Notes on a designed minibinder and a phasin family protein

The target is a phasin family protein from Solimonas, and the binder is an 88-residue minibinder.

Target sequence: MKSLNEILWSPSQRDAFAADLVTLVDRHLAGVRGLRGIGLKTGMAVLKAAKPDLLDGALRRNAPQFIAALEPLYAEFQRSADRDFSVFLQKHADEGRDALLAMADARLEKSRNGALQSAYRKMRGSIENEIGAAMPALGKLIRGYM

Starting binder sequence: SSSSSSEEVVDRLAKLVNKVVKIFKKISKKNPDAKEVFQYFLMFVLMLLFFLVDDDDDDDEEDKEKNKKLEEIVKKLEKEFDKIEKAN

Here is the predicted structure of the unmutated complex.
Amino acid sequence: MKSLNEILWSPSQRDAFAADLVTLVDRHLAGVRGLRGIGLKTGMAVLKAAKPDLLDGALRRNAPQFIAALEPLYAEFQRSADRDFSVFLQKHADEGRDALLAMADARLEKSRNGALQSAYRKMRGSIENEIGAAMPALGKLIRGYM
Amino acid sequence: SSSSSSEEVVDRLAKLVNKVVKIFKKISKKNPDAKEVFQYFLMFVLMLLFFLVDDDDDDDEEDKEKNKKLEEIVKKLEKEFDKIEKAN
Repeated sequence: MKSLNEILWSPSQRDAFAADLVTLVDRHLAGVRGLRGIGLKTGMAVLKAAKPDLLDGALRRNAPQFIAALEPLYAEFQRSADRDFSVFLQKHADEGRDALLAMADARLEKSRNGALQSAYRKMRGSIENEIGAAMPALGKLIRGYM
Repeated sequence: SSSSSSEEVVDRLAKLVNKVVKIFKKISKKNPDAKEVFQYFLMFVLMLLFFLVDDDDDDDEEDKEKNKKLEEIVKKLEKEFDKIEKAN
């Protein structure tokens, strides 16, 4: 049985998966409505104006850690009766959200930047909510590689 | 050859963020909707800066200077975020 890393991050798959992650983020932001949506889209526009592929680079740097965080859930899926990882991940969305948030927490612990640590603590609840909202789309994305 | 793209990118980001911050501070004085938009903008940029900071700065002087510039941006944005929180 292949690991999630072998499925998503083999040398032949990395470019496609990273591009799909960029698309997932872009589509998530496009779906956010109201004043929150305007604020988030303005932030993304600033990022892209600074460097159009900056998000792609950040996602590529962090993708192995994201995948590793989800490996236990993927192993549970492989042992389950479920045949569709998108459906499985929706049933376990809280666990997936918490695993990815724990990865972000671990990156905070490695940071030498006290201002970023303080900012992360203020944003952690919002980050948790956005990860949770993205879980259905992430599950569908990953299923496409299976 | 070094394009210095990471440090140049941080400089461009700082300039763009500063311009947007100035606009929002001006608009937000009279517009509660603009204030809320500004709050979400600050949150998003701070979140992305969290993932942009490179923690692999062993002996690379460029990475140290990049991280220092990013920290300055983060401190400024955190202060603006705190001002919005206090005003609410």

The structures, the contacts and every call on binding below are computed estimates of interface quality, and no experiment stands behind them.

In trial 1, the model suggests that p.Leu52Arg leaves affinity for the target far lower than before, so the starting design remains the running best. Binder residue 52 lies near the end of helix 2, where leucine packs on the target's Leu54. The arginine still touches Leu54, but its positive charge now sits close to the target's Arg61. Repulsion between like charges is a likely reason for the large predicted loss. A new salt bridge between the binder's Asp54 and the target's Arg107 does not make up for it.

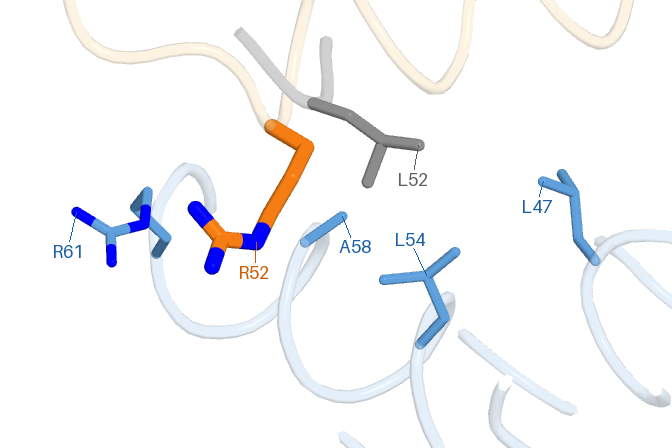
Close-up of p.Leu52Arg, with the old side chain in gray, the new one in orange and the target's Leu47, Leu54, Ala58 and Arg61 in blue. Here and below, any dashes link polar atoms that lie close in one sampled model; the text counts only contacts that most of the models share.

Trial 2 moves two positions back along the same helix. Tried p.Phe50His; binding to the target drops, per model, and the running best is unchanged. The binder's Phe50 packs against the target's Ala104, Arg107, Leu108, Leu116 and Tyr120. Histidine keeps Arg107, Leu108 and Leu116 but loses Ala104 and Tyr120. Histidine is also more polar than phenylalanine, which probably suits this largely greasy pocket less well.

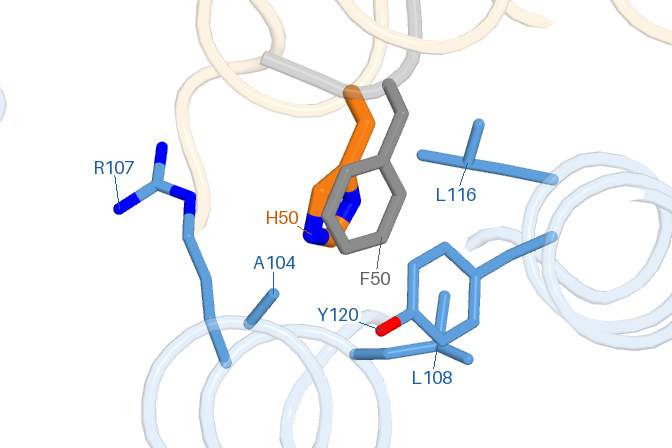
Close-up of p.Phe50His, with the target's Ala104, Arg107, Leu108, Leu116 and Tyr120.

In trial 3, p.Leu48Trp + p.Lys75Tyr was evaluated for its effect on binding to the target, and the predicted call is strongly unfavorable. Neither replacement is kept. In the running best, the binder's Leu48, on helix 2, packs on the target's Leu47, while Lys75, on helix 3, packs on Ala115. The model cannot place either new side chain with confidence, so there are no reliable new contacts to read. Both replacements add a large aromatic group, and lack of room is one possible reason. The pair does not show which position matters more.

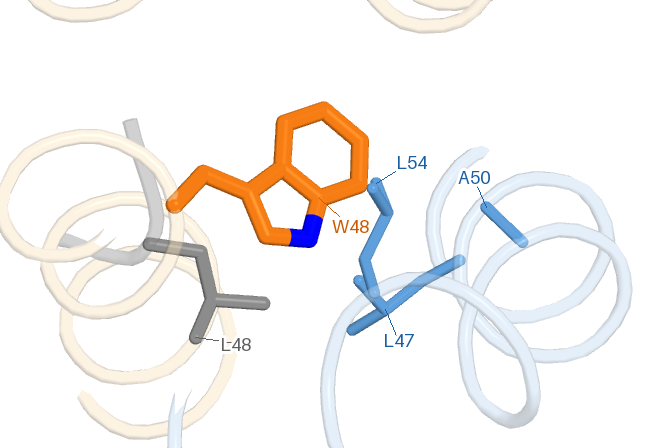
Close-up of p.Leu48Trp, with the target's Leu47, Ala50 and Leu54.

Trial 4 pairs a replacement on helix 1 with one on helix 2. For the p.Leu13Val + p.Glu36Gln variant, the predicted strength of binding shrinks by a wide margin, and the running best stands. The binder's Leu13 packs on the target's Ala50; the valine contacts Leu47 instead. Residue 36 packs on the target's Leu35 both before and after. Elsewhere, Phe50 loses Ala104, Lys75 loses Ala115, and the backbone hydrogen bond from Val53 to Arg107 disappears. Valine is smaller than leucine and may fill the space at position 13 less well, but the two replacements came together and neither can be blamed alone.

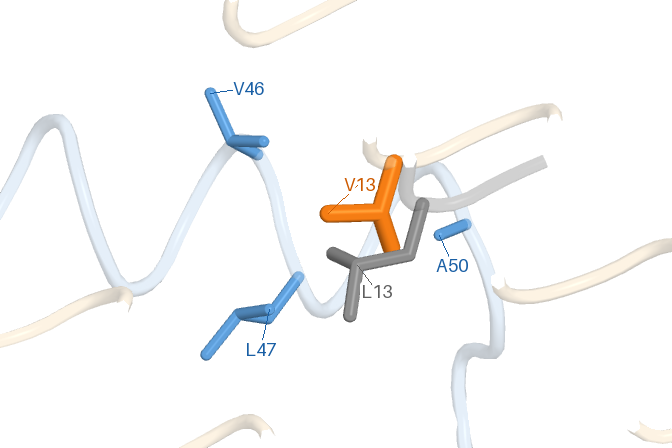
Close-up of p.Leu13Val, with the target's Val46, Leu47 and Ala50.

Trial 5 returns to position 13. The model suggests that p.Leu13Arg + p.Glu71Thr leaves affinity for the target much lower than before, and the running best does not change. Leu13 had packed on the target's Ala50, and the binder's Glu71, on helix 3, on Asn113. Neither new side chain has a position the model trusts. A charged arginine is probably a poor substitute for leucine beside a small nonpolar alanine, though the threonine may also contribute to the result.

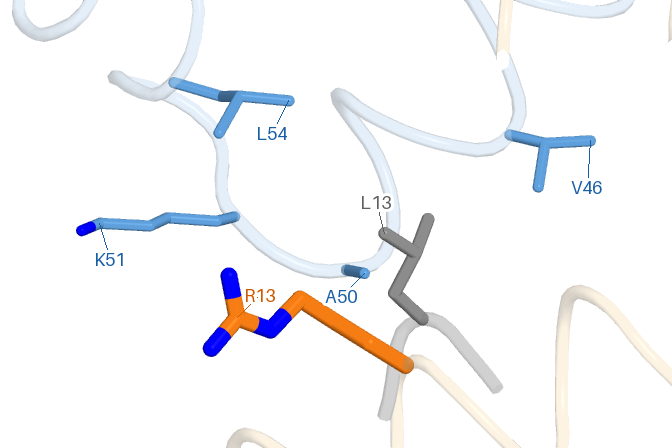
Close-up of p.Leu13Arg, with the target's Val46, Ala50, Lys51 and Leu54.

Trial 6 turns to the loop between helices 2 and 3. Tried p.Asp57Ile; binding to the target holds steady, per model, and the running best is kept as it was. The binder's Asp57 forms a salt bridge with the target's Arg112. Isoleucine carries no charge, so that pairing is gone, and it finds no lasting contact of its own. The binder's Phe50 also loses Ala104. One inference is that this salt bridge adds little net strength, as can happen when charged groups must give up water to pair.

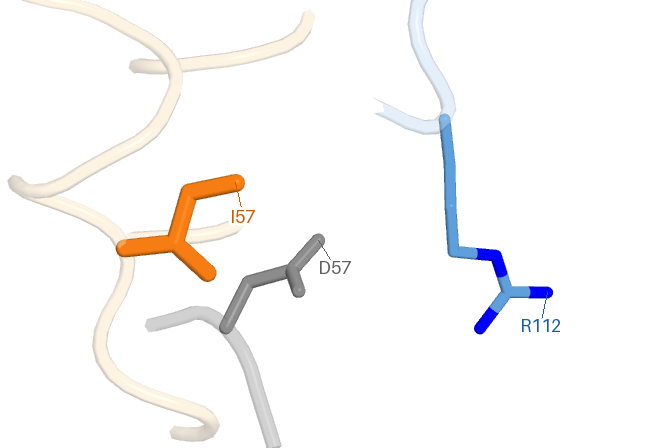
Close-up of p.Asp57Ile, with the target's Arg112.

In trial 7, p.Met43His was evaluated for its effect on binding to the target, and the predicted call is neutral. The replacement is not carried forward. The binder's Met43, on helix 2, packs on the target's Ser126. Histidine packs on Met123 and makes a hydrogen bond to Ser126. A polar ring beside a serine is reasonable chemistry, and the new bond may offset the lost methionine packing. There are small exchanges nearby too: Tyr40 trades Gly39 for Leu35, and Phe50 loses Ala104 while Val45 gains Gly43.

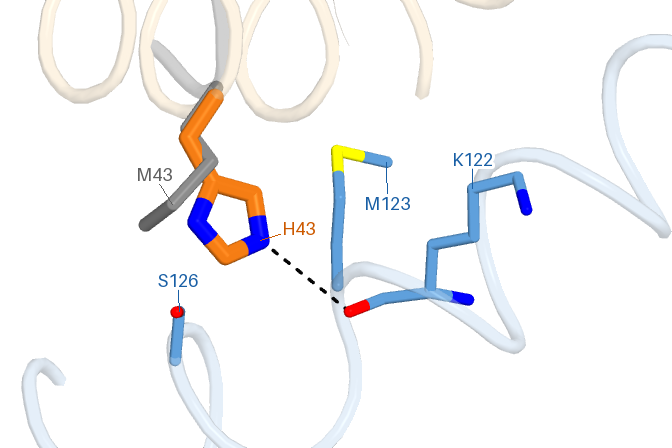
Close-up of p.Met43His, with the target's Lys122, Met123 and Ser126.

Trial 8 stays on helix 2, one turn further along. For the p.Met47Trp variant, the strength of binding persists in the prediction, and the running best keeps its methionine. The binder's residue 47 packs on the target's Ile127 with either side chain. Both are large and mostly nonpolar, which probably explains why one can stand in for the other. The extra size of tryptophan brings no additional contact.

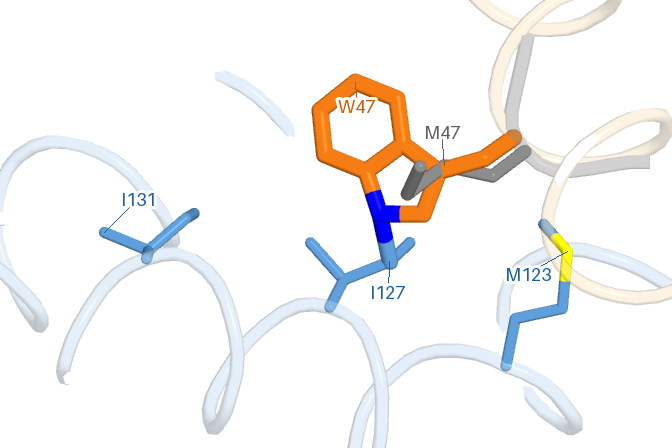
Close-up of p.Met47Trp, with the target's Met123, Ile127 and Ile131.

Trial 9 changes two positions on helix 2. The model suggests that p.Asp33Phe + p.Phe41Met leaves affinity for the target far lower than before, so neither is adopted. The binder's Asp33 packs on the target's Leu35, whereas the new phenylalanine only grazes it. Phe41 packs on Gly39, Thr42, Gly43 and Val46; methionine keeps all but Val46. The binder also settles differently on the target: Val9 leaves Lys51, Arg12 leaves Ala50, and Leu13 moves from Ala50 to Leu116. Methionine lacks the flat ring of phenylalanine and may anchor this stretch less firmly, but the paired replacements leave that unproven.

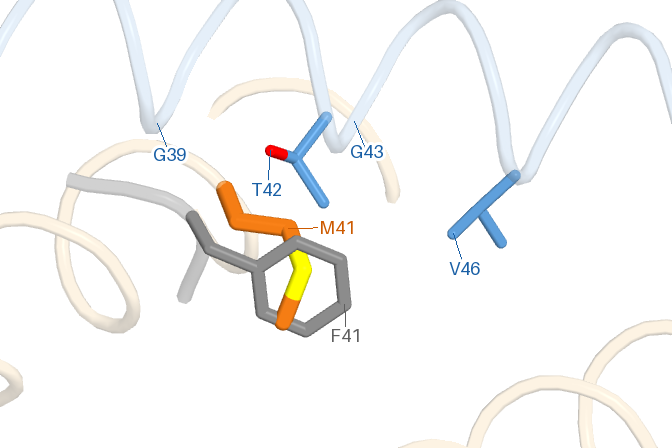
Close-up of p.Phe41Met, with the target's Gly39, Thr42, Gly43 and Val46.

Trial 10 works at the edges of the interface. Tried p.Phe24Tyr + p.Asn67Met; binding to the target drops, per model, and the running best stays in place. The binder's Phe24, on helix 1, has only a slight contact with the target's Thr42, and tyrosine has no steady one. On helix 3, Asn67 touches nothing consistently, and methionine just reaches Asn113. Further off, Met43 gains Ile127 and Leu46 loses Met123. These small changes do not really explain the drop, and the two replacements cannot be told apart.

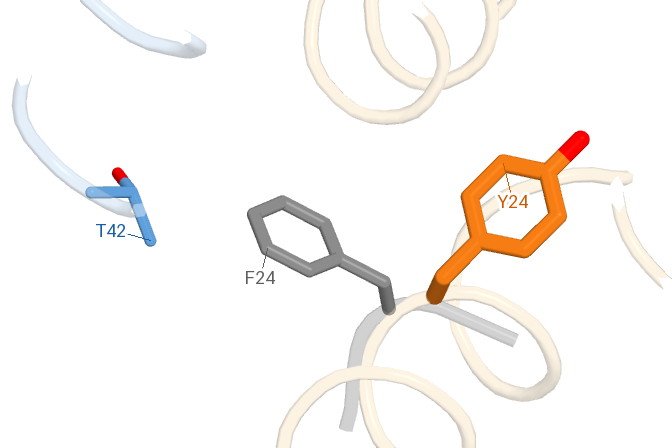
Close-up of p.Phe24Tyr, with the target's Thr42.

In trial 11, p.Arg12Phe was evaluated for its effect on binding to the target, and the predicted call is strongly unfavorable. The arginine stays in the running best. On helix 1 of the binder, the Arg12 side chain packs on the target's Ala50 and hydrogen-bonds to that residue's backbone. Phenylalanine packs on Ala50 and Lys51 but cannot make the hydrogen bond, and that loss is a likely reason for the result. Neighbors on the helix are disturbed as well: Val9 loses Lys51, Leu13 loses Ala50, and Leu16 exchanges Ala49 for Val46.

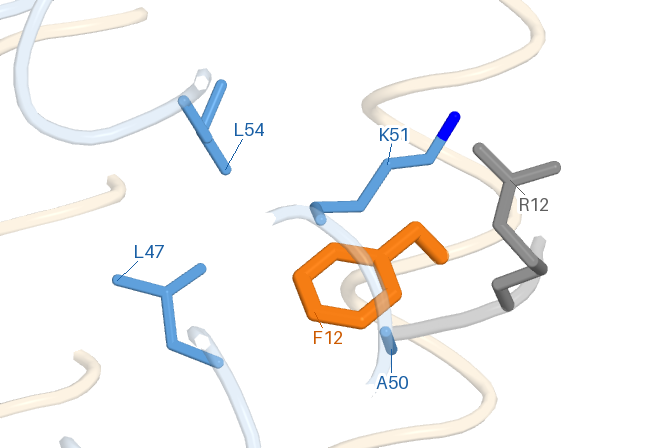
Close-up of p.Arg12Phe, with the target's Leu47, Ala50, Lys51 and Leu54.

Trial 12 examines helix 3. For the p.Val74Phe variant, the predicted strength of binding shrinks, and the running best is again unchanged. The binder's residue 74 packs on the target's Ala115 and Leu116 both before and after, so the contacts alone do not account for the loss. Phenylalanine is much bulkier than valine, and crowding is a plausible cause, though the model does not show it directly.

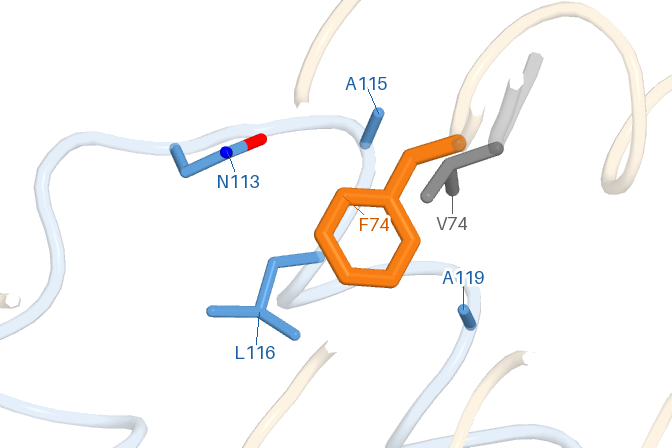
Close-up of p.Val74Phe, with the target's Asn113, Ala115, Leu116 and Ala119.

Trial 13 joins helix 2 and helix 3 once more. The model suggests that p.Val37Leu + p.Lys75Met leaves affinity for the target far lower than before, and both original residues remain. The binder's Val37 packs on the target's Leu35 and Ile38, and Lys75 packs on Ala115. The model is unsure where either replacement sits, so the contacts cannot explain the result. Leucine is as nonpolar as valine but larger, and a tight fit at position 37 is one possibility. The replacement at position 75 could matter just as much.

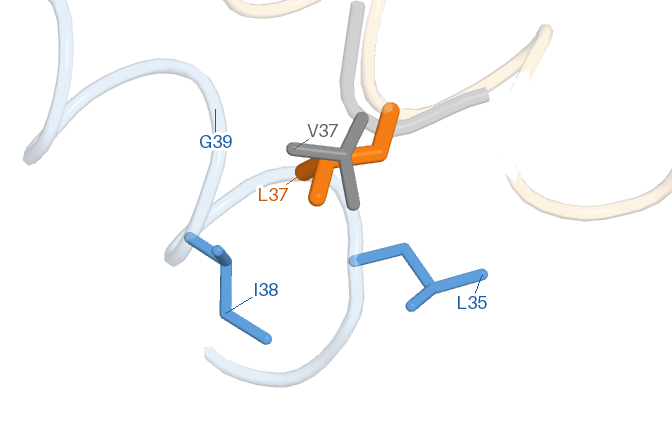
Close-up of p.Val37Leu, with the variant laid onto the earlier design's pose and the target's Leu35, Ile38 and Gly39 shown.

Trial 14 takes position 71 on its own. Tried p.Glu71Phe; binding to the target rises, per model, and this variant becomes the running best. On helix 3, the binder's residue 71 packs on the target's Asn113 with either side chain. The glutamate had no positively charged partner among its contacts, so removing an unpaired charge may be what helps. Nearby, the binder's Glu78 gains a contact with Ala119. Phe71 is carried into the trials that follow.

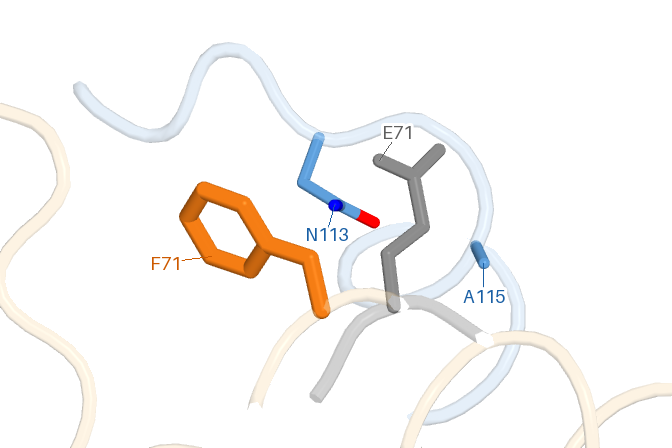
Close-up of p.Glu71Phe, with the target's Asn113 and Ala115.

In trial 15, p.Phe71Ala + p.Phe81Tyr was evaluated for its effect on binding to the target, and the predicted call is neutral. The running best keeps both phenylalanines. On helix 3 of the binder, Phe71 packs on the target's Asn113, which alanine hardly reaches. Residue 81 packs on Lys122 as phenylalanine or as tyrosine. Alanine is uncharged like phenylalanine, which fits the idea that losing the glutamate's charge matters more than gaining a ring. The replacement at position 81 might, however, be hiding a small effect.

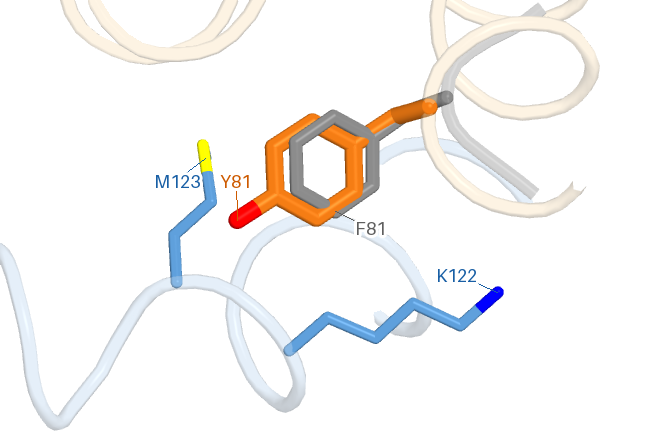
Close-up of p.Phe81Tyr, with the target's Lys122 and Met123.

Trial 16 revisits positions 50 and 71 together. For the p.Phe50Val + p.Phe71Thr variant, the strength of binding persists in the prediction, and the running best is retained. In that design the binder's Phe50 packs on the target's Arg107, Leu108 and Leu116; valine holds Leu108 and Leu116 and adds Tyr120. Thr71 replaces packing on Asn113 with a hydrogen bond to it. Other contacts are lost, including the backbone hydrogen bond from Val53 to Arg107. Valine remains nonpolar, which may be why it is tolerated in this pocket.

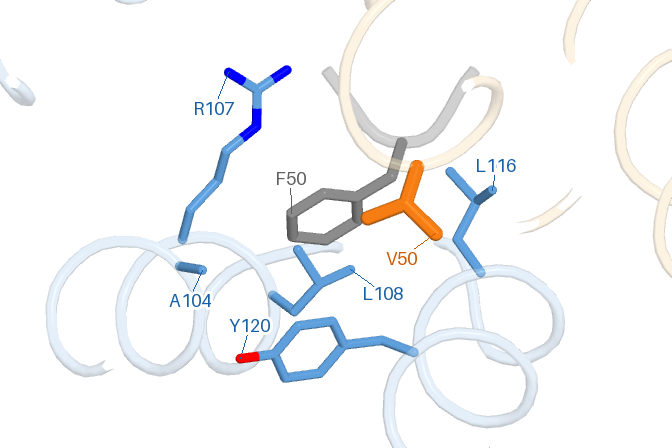
Close-up of p.Phe50Val, with the target's Ala104, Arg107, Leu108, Leu116 and Tyr120.

Trial 17 returns to helix 2. The model suggests that p.Gln39Arg + p.Leu48Val leaves affinity for the target higher than before, and both replacements enter the running best alongside Phe71. The binder's Gln39 has no steady contact, and arginine only brushes the target's Ser126. Residue 48 packs on Leu47 as leucine or as valine. Tyr40 gains Leu40, Phe51 gains Met103 and Phe81 gains Met123, while Leu13 loses Leu47 and Met47 loses Met123. The smaller valine may fit more easily, but the contacts do not settle which replacement brings the gain.

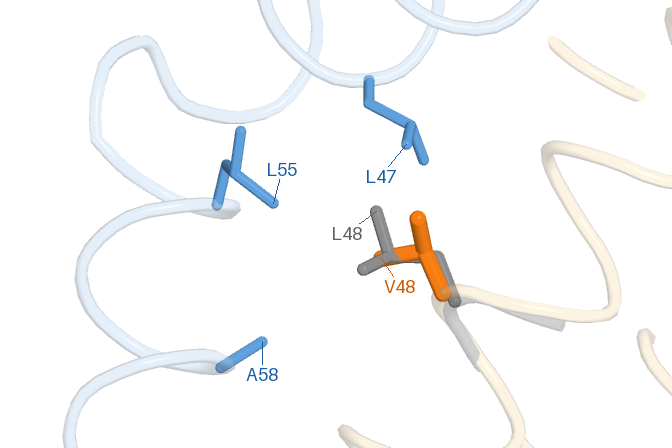
Close-up of p.Leu48Val, with the target's Leu47, Leu55 and Ala58.

The overall best is therefore the design from trial 17, predicted to bind better than the start. It carries p.Glu71Phe + p.Gln39Arg + p.Leu48Val.

Final binder sequence: SSSSSSEEVVDRLAKLVNKVVKIFKKISKKNPDAKEVFRYFLMFVLMVLFFLVDDDDDDDEEDKEKNKKLFEIVKKLEKEFDKIEKAN

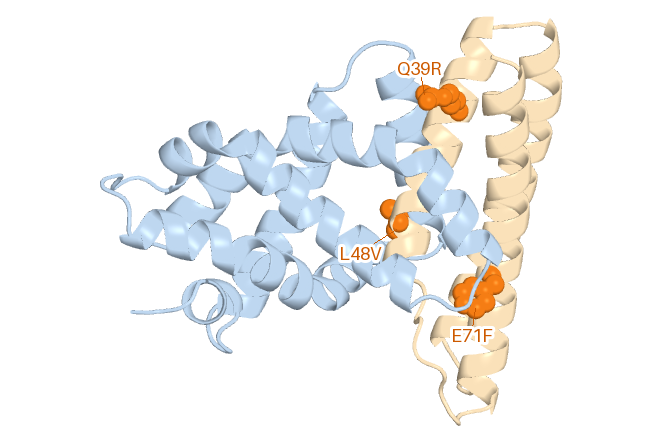
The whole final complex, with the target in pale blue, the binder in pale orange and the side chains that differ from the start as orange spheres.

What does this target want from a binder? In the model, helix 2 carries most of the interface. The predictions favor nonpolar side chains at binder positions 50 and 52: at 50, histidine costs binding while valine, tested alongside another replacement, does not, and at 52 a positive charge near the target's Arg61 is best avoided. Phe41, Phe44 and Phe51 make many of the other contacts. Phe41 was changed only as part of a pair that did badly, and the other two were never tested, so keeping them is a cautious choice.

On helix 1, the predictions favor arginine at position 12, whose side chain bonds to the backbone of the target's Ala50. Leucine at position 13 also looks worth keeping, although both replacements there came with a second one. On helix 3, valine suits position 74 better than phenylalanine does. Position 71 appears to want an uncharged side chain, and its size seems less important. Glu78 and Asp82 pair with the target's Lys122, but neither was varied.

At position 48, valine appears in a better design and tryptophan in a much worse one, which hints that bulk is unwelcome, with the doubt that each had a partner. Lysine at position 75 and valine at position 37 are also safer left alone on this evidence. Positions 43, 47 and 57 tolerate the single replacements tried, so they offer more freedom.